Researcher: The binder covers a mostly helical surface of the phosphohistidine phosphatase SixA from the TACK group, where charged side chains surround nonpolar ones. The binder is a nanobody, numbered sequentially along its chain.

Target sequence: MRRLYIMQHGKAYPKEVDPDRKLTEEGIRETQAIARFLASKHVKISKIFHSGKTRARMTAEIIGEILNVKDIYEAEGLSPLDDPNIWARKVGEFDEDIMLVGHLPHLSKLVTVLLNVDREAVKIRYSGILCLLDEDGRWIIEWYVTPDLI

Starting nanobody: QVQLVESGGGVVQTGDSLMLSCTVSGHTSNIKYTGWFRQTPRKQREFVAAISVKYNVEIYGNSVKGRFTVSRDNAKNMVYLRMNSLKPEDTAVYFCAVLLSYYYDSRDPNYYDYWGQGTQVTVSS

The predicted pose of the binder on its target:
């Protein structure tokens, strides 16, 4: 069974404090913790795609190092206001487990499309990771973990 | 192998400023953080500050936040600790160190991979 991991970037500085909106120390620490948790459960991810924004790139790099994922790519369609149907279609092109690191509101809308529901079904938290399972061409929630639960 | 050399320690008065330098050489490509720690004779090493290599994210210990500034000069492979408003409680041997992995907490000295030999800072009343 194929898995899709959906992750929001970690806590980041507001633009007026840091124009690059890098992850805060707390955002780094929470991302490290969630990544160590996934490693302890033997989660394997083949590729990580991120929006290219600094906060998403930093998040993907932390996850990738801790889970030993070398294939980390910037991809179009993962920015906060991008069309969720771009990645809803694109995830079907992969025969392997992948992670998307992105932003709200885009990720919430993407999840709505993937689950085929009418409204927000998951409150996606900073550094939170949602695991979707492909069950005969239909995505279902297998689990969801956030830094405050571990 | 990474080598670290601290410089800039000395004796100063309460309220003074001092800047410490750390020259980092060797196999530096895997360094994730450069950190500053300090130690007094009867205590464990205390976290002072750290800076991430790629993104220059600055992290400070509570006792120094607002007084100390950590920075990097990528061209010279140097890391600096600017210490303002020094207090007698800041008297310690100061060490720089490097952390090669995001896996570990950058504030925990037990996980740092390579250490300098330390430089004494003494703040008199």
């Amino acid at each position: 069974m194929r898995r899709l991991y959906i992750m929001q970037h970690g806590k980041a500085y507001p633009k007026e404090v840091d124009p690059d909106r890098k992850l805060t120390e707390e955002g780094i620490r929470e991302t490290q913790a969630i990544a160590r948790f996934l490693a302890s459960k033997h989660v394997k991810i083949s590729k990580i795609f991120h929006s290219g924004k600094t906060r998403a790139r930093m998040t993907a790099e932390i996850i990738g190092e801790i889970l030993n994922v070398k294939d980390i790519y910037e991809a179009e369609g993962l920015s906060p206001l991008d069309d969720p149907n771009i990645w809803a279609r694109k995830v079907g092109e992969f025969d392997e487990d992948i992670m998307l690191v992105g932003h709200l509101p885009h990720l919430s809308k993407l999840v709505t499309v993937l689950l085929n529901v009418d409204r927000e079904a998951v409150k996606i938290r900073y550094s939170g990771i949602l695991c979707l399972l492909d069950e005969d061409g239909r995505w279902i929630i297998e689990w969801y973990v956030t830094p405050d639960l571990i | 192998q990474v080598q670290l050399v601290e410089s800039g320690g000395g004796v100063v008065q309460t309220g003074d400023s001092l800047m410490l330098s750390c020259t980092v050489s060797g196999h530096t490509s895997n360094i994730k953080y450069t950190g500053w720690f300090r130690q007094t004779p009867r205590k464990q090493r205390e976290f002072v500050a750290a800076i991430s290599v790629k993104y220059n994210v600055e992290i400070y210990g509570n006792s120094v936040k607002g007084r100390f500034t950590v920075s990097r000069d990528n061209a010279k492979n140097m890391v600096y600790l600017r210490m303002n408003s020094l207090k007698p409680e800041d008297t310690a041997v100061y060490f720089c160190a490097v952390l090669l992995s995001y896996y570990y907490d950058s504030r925990d000295p037990n996980y740092y991979d390579y250490w300098g030999q330390g430089t004494q800072v003494t703040v008199s009343s």

Modeller: All structures and outcomes here are a model's predictions, and real binding may differ. The nanobody's CDR1 and CDR2 offer Lys32 and Lys54 to the target's Glu65 and Glu61, while CDR3 lies against the target's Gln32, Arg36, Ile62 and Ile66.

Researcher: The first trial is Val57Phe, in CDR2. The valine rests against the target's Lys22 and Ile28.

Modeller: Predicted affinity falls sharply, and no reliable pose emerges. The ring may be too big for the space valine fills.

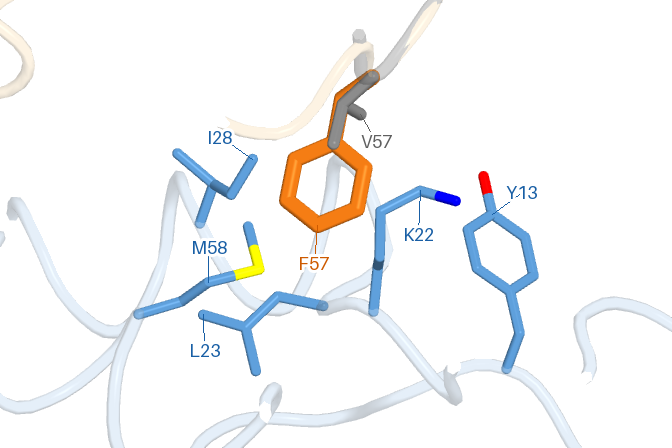
Val57Phe is overlaid on the earlier pose near Lys22 and Ile28, with the old side chain gray, the new orange and target residues blue. Throughout, dashed lines are the polar contacts of just the one model drawn; a bond that most other predictions lack is treated as absent in the text.

Researcher: What about Ser101Glu+Tyr102Phe+Tyr103Ser in CDR3? Ser101 grazes the target's Glu65, and Tyr102 lies on Ile62 and Glu65, Tyr103 on Arg36 and Ile66. The tyrosines' backbones hydrogen-bond to Gln32 and Arg36 respectively.

Modeller: This scores far below the incumbent, still the starting design, and has no dependable placement. Repulsion from Glu65 or lost packing at 103 could contribute, but the replacements cannot be separated.

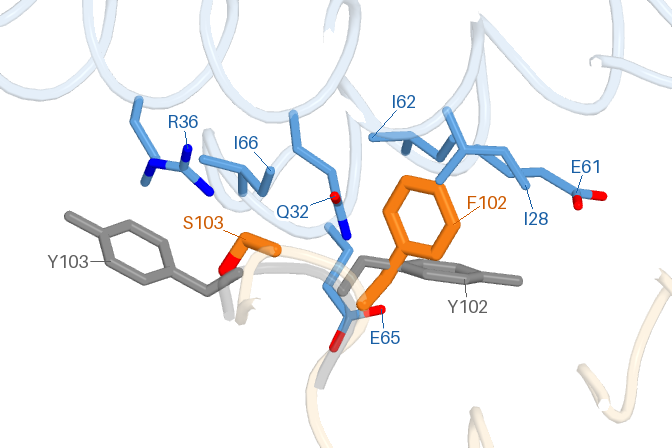
Tyr102Phe+Tyr103Ser is overlaid on the earlier pose near the target's Arg36, Ile62, Glu65 and Ile66.

Researcher: And Ile59Arg? This CDR2 isoleucine leans on the target's Glu25.

Modeller: It is a much poorer predicted binder, with no settled pose. Arginine could pair with glutamate, but the site may need compact packing instead.

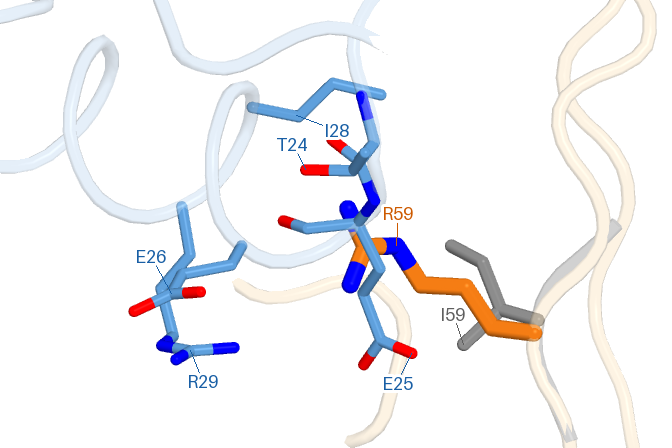
Ile59Arg is overlaid on the earlier pose near the target's Glu25 and Arg29.

Researcher: Tyr102Met replaces the ring lying on the target's Ile62 and Glu65.

Modeller: Predicted affinity rises greatly, making this the incumbent. Methionine keeps that packing and the backbone hydrogen bond to Gln32, and adds another to Glu65. Its flexibility may let the loop seat better.

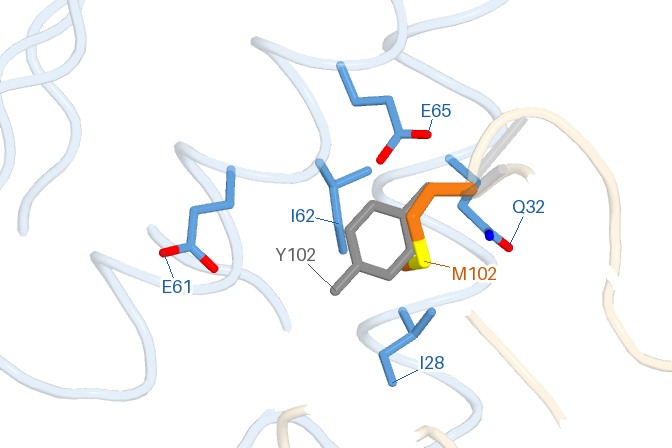
Tyr102Met is shown with the target's Gln32, Ile62 and Glu65.

Researcher: How does Tyr33Leu+Ser101Asn+Tyr103Val fare? Tyr33, in CDR1, brushes the target's Ile28 and Gln32, Ser101 grazes Glu65, and Tyr103 covers Arg36 and Ile66.

Modeller: It is far inferior by the score, and its placement is uncertain. Losing two rings may remove support, though no single replacement can be blamed.

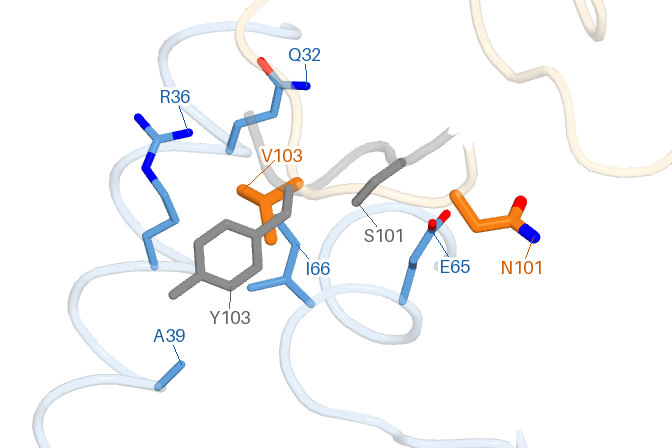
Ser101Asn+Tyr103Val is overlaid on the earlier pose near the target's Arg36, Glu65 and Ile66.

Researcher: Tyr103Phe removes just the hydroxyl from the ring on the target's Arg36 and Ile66.

Modeller: Predicted binding is about level, so the incumbent stays. Packing and the backbone bond to Arg36 persist, suggesting the hydroxyl contributes little.

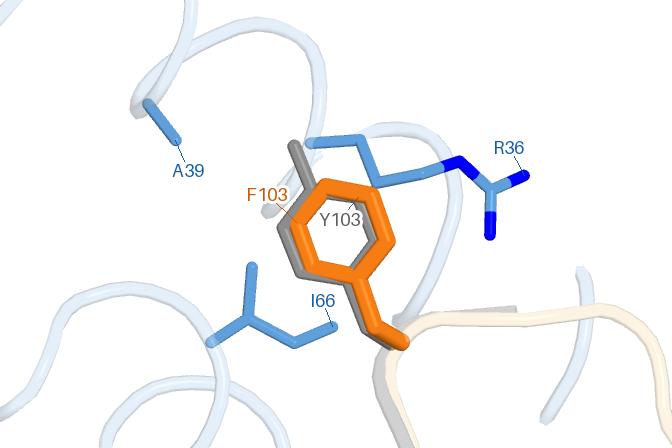
Tyr103Phe is shown with the target's Arg36, Ala39 and Ile66.

Researcher: Glu58Leu changes a CDR2 residue that only skims the target's Tyr13 and Glu25.

Modeller: The two score alike, and Glu58 stays. Leucine skims only Tyr13, so this position seems peripheral.

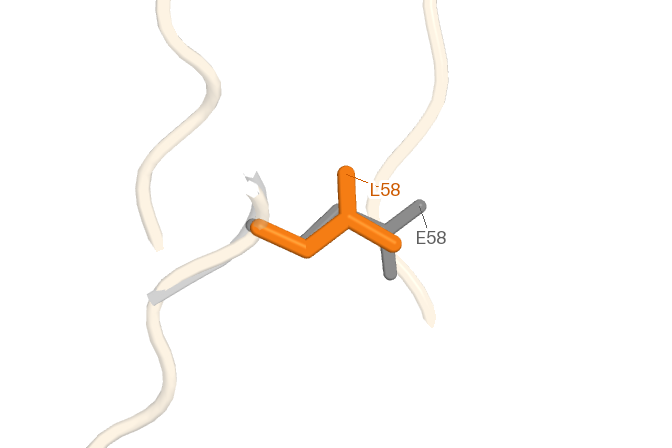
Glu58Leu is shown with no target residue close enough to draw.

Researcher: What of Tyr33Phe, where tyrosine lightly touches the target's Ile28 and Gln32?

Modeller: That is a better predicted binder and becomes the incumbent. Phenylalanine retains only a faint contact with Gln32, so the contacts do not explain the gain.

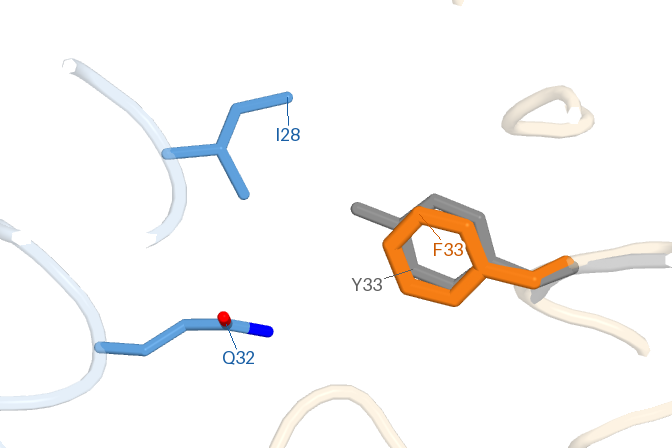
Tyr33Phe is shown with the target's Ile28 and Gln32.

Researcher: Tyr103Leu puts a branched side chain in place of the ring on the target's Arg36 and Ile66.

Modeller: The replacement is predicted to weaken binding and is dropped. Leucine keeps the same partners and backbone bond, but perhaps covers them less fully than either ring.

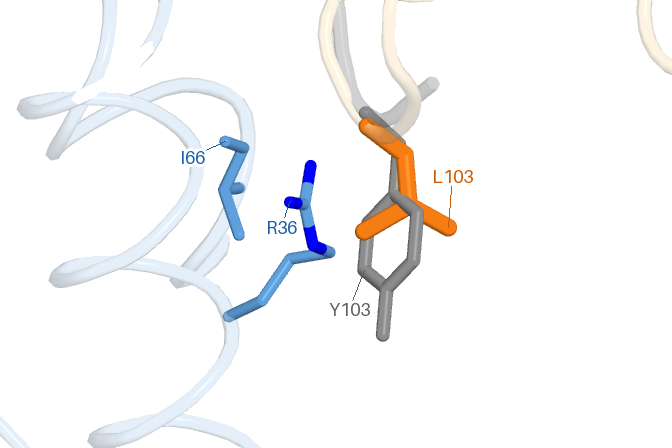
Tyr103Leu is shown with the target's Arg36 and Ile66.

Researcher: And Met102Asn? Methionine packs against the target's Ile62 and Glu65, with backbone bonds to Gln32 and Glu65.

Modeller: Predicted affinity falls steeply. Asparagine's side chain hydrogen-bonds to Glu65, but the backbone bond to that residue and the Ile62 packing disappear. A short polar group seems a poor substitute for both.

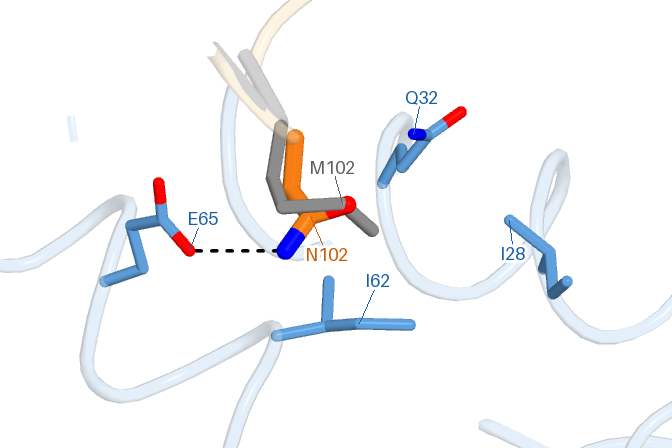
Met102Asn is shown with the target's Gln32, Ile62 and Glu65.

Researcher: Pro109Ala alters a CDR3 residue with no consistent target contact.

Modeller: The score is essentially unchanged, and proline stays. Alanine makes no lasting contact either, and the loop apparently manages without proline's stiffness.

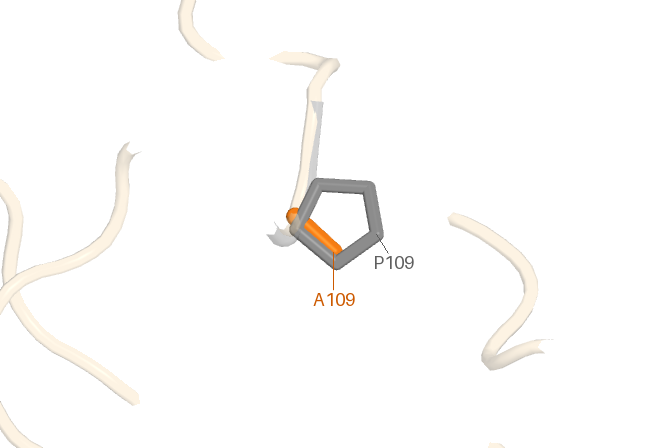
Pro109Ala is shown with no target residue close enough to draw.

Researcher: Consider Phe33Tyr+Met102Tyr+Arg107Glu. Phe33 grazes the target's Gln32, and Met102 sits on Ile62 and Glu65. Arg107, in CDR3, forms a salt bridge with Glu25 and lies against the like-charged Arg29.

Modeller: It scores far below the incumbent, without a trustworthy pose. Both earlier gains are undone, leaving the starting design plus Arg107Glu, whose negative charge probably repels Glu25.

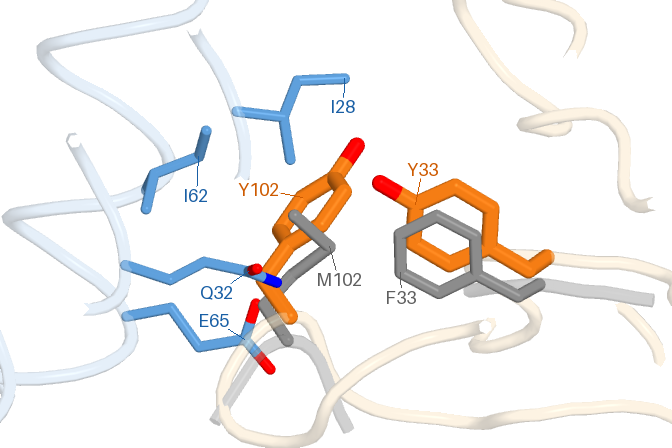
Phe33Tyr+Met102Tyr is shown with the target's Ile28, Gln32, Ile62 and Glu65.

Researcher: Arg107Ile removes the charge that pairs with the target's Glu25 and sits beside Arg29.

Modeller: This is a poorer predicted binder. Isoleucine just brushes Arg29, which now forms a salt bridge with the binder's Asp105. That seemingly fails to repay the loss of the Glu25 bridge and of Met102's backbone bond to Glu65.

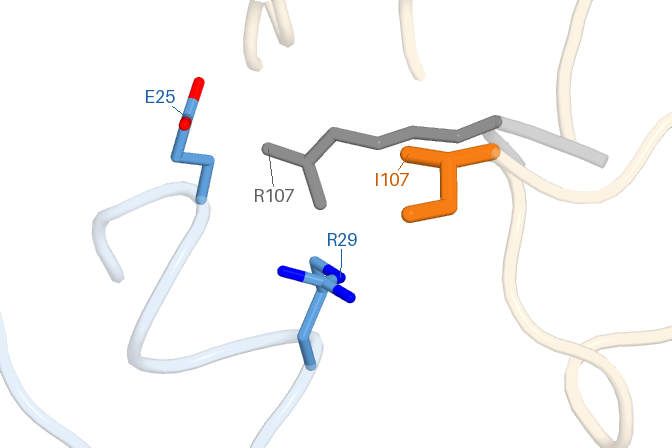
Arg107Ile is shown with the target's Glu25 and Arg29.

Researcher: What about Tyr55Asp in CDR2? Tyrosine nestles against the target's Thr54, Met58 and Glu61, and hydrogen-bonds to Glu61.

Modeller: Binding is predicted to weaken greatly, and the pose is unresolved. Aspartate probably sacrifices the ring's packing while bringing a negative charge toward Glu61.

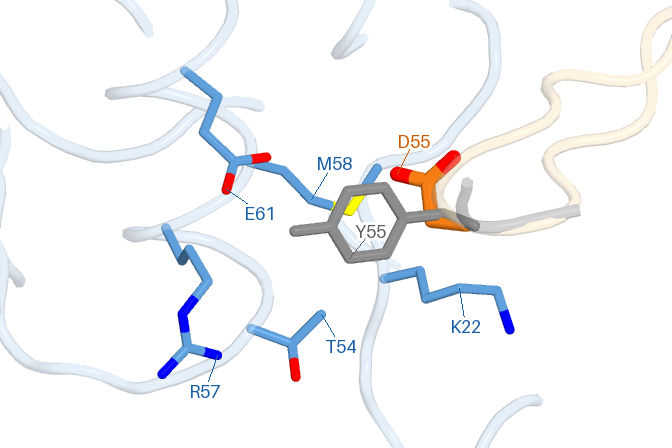
Tyr55Asp is overlaid on the earlier pose near the target's Thr54, Met58 and Glu61.

Researcher: Take Ser52Val+Met102Trp+Tyr103Leu. Ser52, in CDR2, has no steady partner, Met102 covers the target's Ile62 and Glu65, and Tyr103 covers Arg36 and Ile66.

Modeller: The combination is superior by the score and becomes the incumbent. Trp102 keeps both backbone bonds and extends its packing to Ile66, while Leu103 keeps its partners. Val52 grazes Ile28, which the binder's Val57 stops packing against. Since Tyr103Leu alone scores lower, the gain plausibly comes from Trp102, Val52 or their fit with leucine.

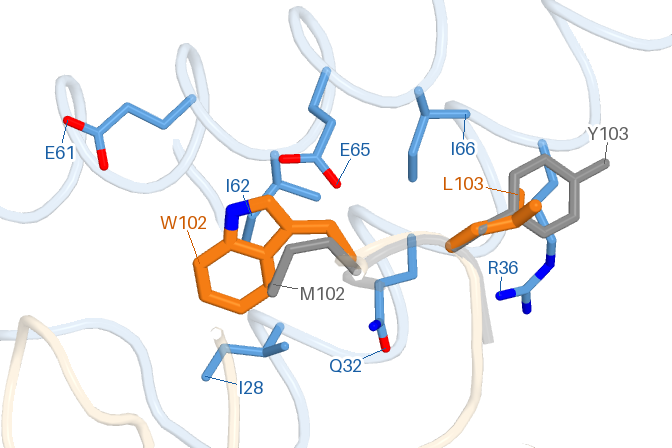
Met102Trp+Tyr103Leu is shown with the target's Gln32, Arg36, Ile62, Glu65 and Ile66.

Researcher: Trp102Leu swaps the ring spanning the target's Ile62, Glu65 and Ile66 for a smaller nonpolar group.

Modeller: Predicted affinity falls a long way. Leucine loses Ile66 and the backbone bond to Glu65. The binder's Tyr55 also stops packing on Glu61, though Val57 regains Ile28. Being nonpolar seems insufficient here, and shape probably matters too.

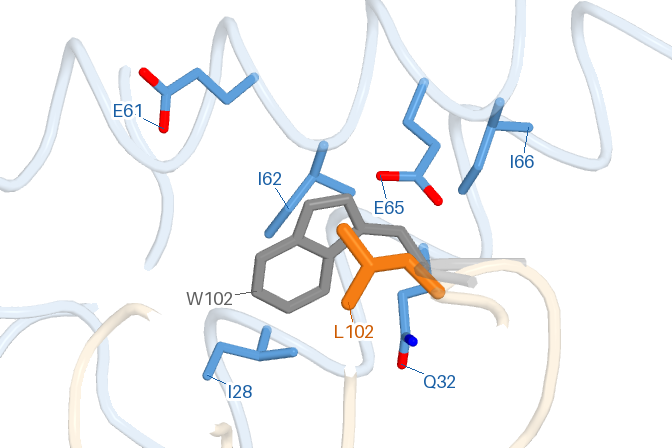
Trp102Leu is shown with the target's Ile62, Glu65 and Ile66.

Researcher: And Val57Leu+Ile59Leu+Arg107Gln? Val57 rests on the target's Lys22, Ile59 on Glu25, and Arg107 pairs with Glu25.

Modeller: That design is much inferior by the score. The leucines keep those partners, glutamine reduces the salt bridge to a hydrogen bond, and the binder's Tyr55 loses its Glu61 packing. The missing charge may matter, but so may the altered branching.

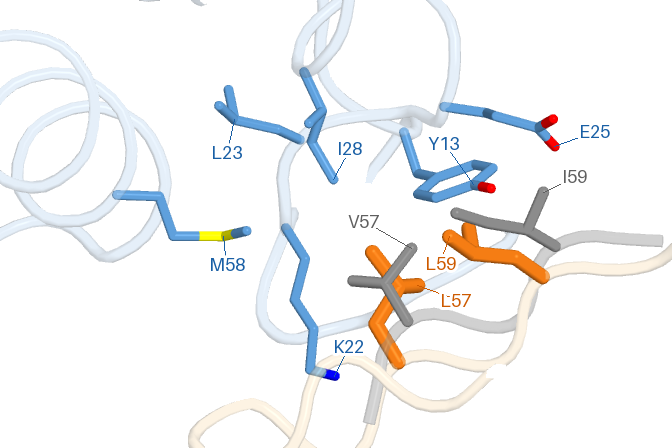
Val57Leu+Ile59Leu is shown with the target's Lys22, Glu25 and Ile28.

Researcher: Leu100Tyr enlarges a CDR3 residue in marginal contact with the target's Glu65.

Modeller: It scores about level, leaving the incumbent in place. Tyrosine's contact is just as marginal, and the binder's Val57 regains Ile28 without evident benefit.

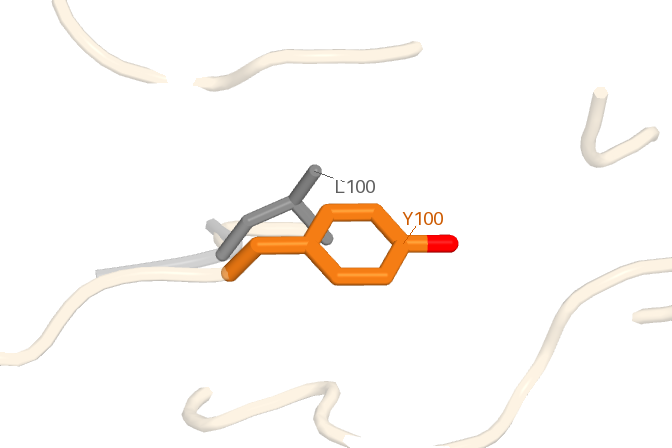
Leu100Tyr is shown with no target residue close enough to draw.

Researcher: Which design is best overall?

Modeller: The one carrying Tyr33Phe+Ser52Val+Tyr102Trp+Tyr103Leu. It is a far better predicted binder than the start, with a confidently modelled interface.

Final nanobody: QVQLVESGGGVVQTGDSLMLSCTVSGHTSNIKFTGWFRQTPRKQREFVAAIVVKYNVEIYGNSVKGRFTVSRDNAKNMVYLRMNSLKPEDTAVYFCAVLLSWLYDSRDPNYYDYWGQGTQVTVSS

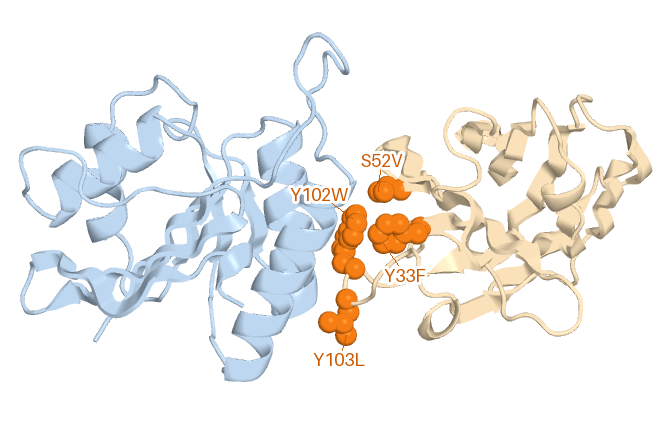
The final complex shows the target in pale blue and the binder in pale orange, with side chains changed from the start as orange spheres.

Researcher: What does this target want from a binder?

Modeller: The predictions favor methionine or tryptophan at binder position 102, covering the target's Ile62 while the backbone bonds to Gln32 and Glu65. Tyrosine, leucine and asparagine lack that Glu65 backbone bond and fare worse. Position 103 suits a ring against Arg36 and Ile66, with leucine carried forward only alongside Trp102 and Val52. At 33, phenylalanine is preferred to tyrosine.

They also favor keeping Arg107 opposite the target's Glu25, Tyr55 on Met58 and Glu61, and compact Val57 and Ile59. The binder's Lys32 and Lys54 salt bridges and Tyr104 backbone bond persist but are untested, while positions 58, 100 and 109 tolerate the replacements tried. The predictions argue against a ring at 57, arginine at 59, and acidic side chains facing the target's glutamates.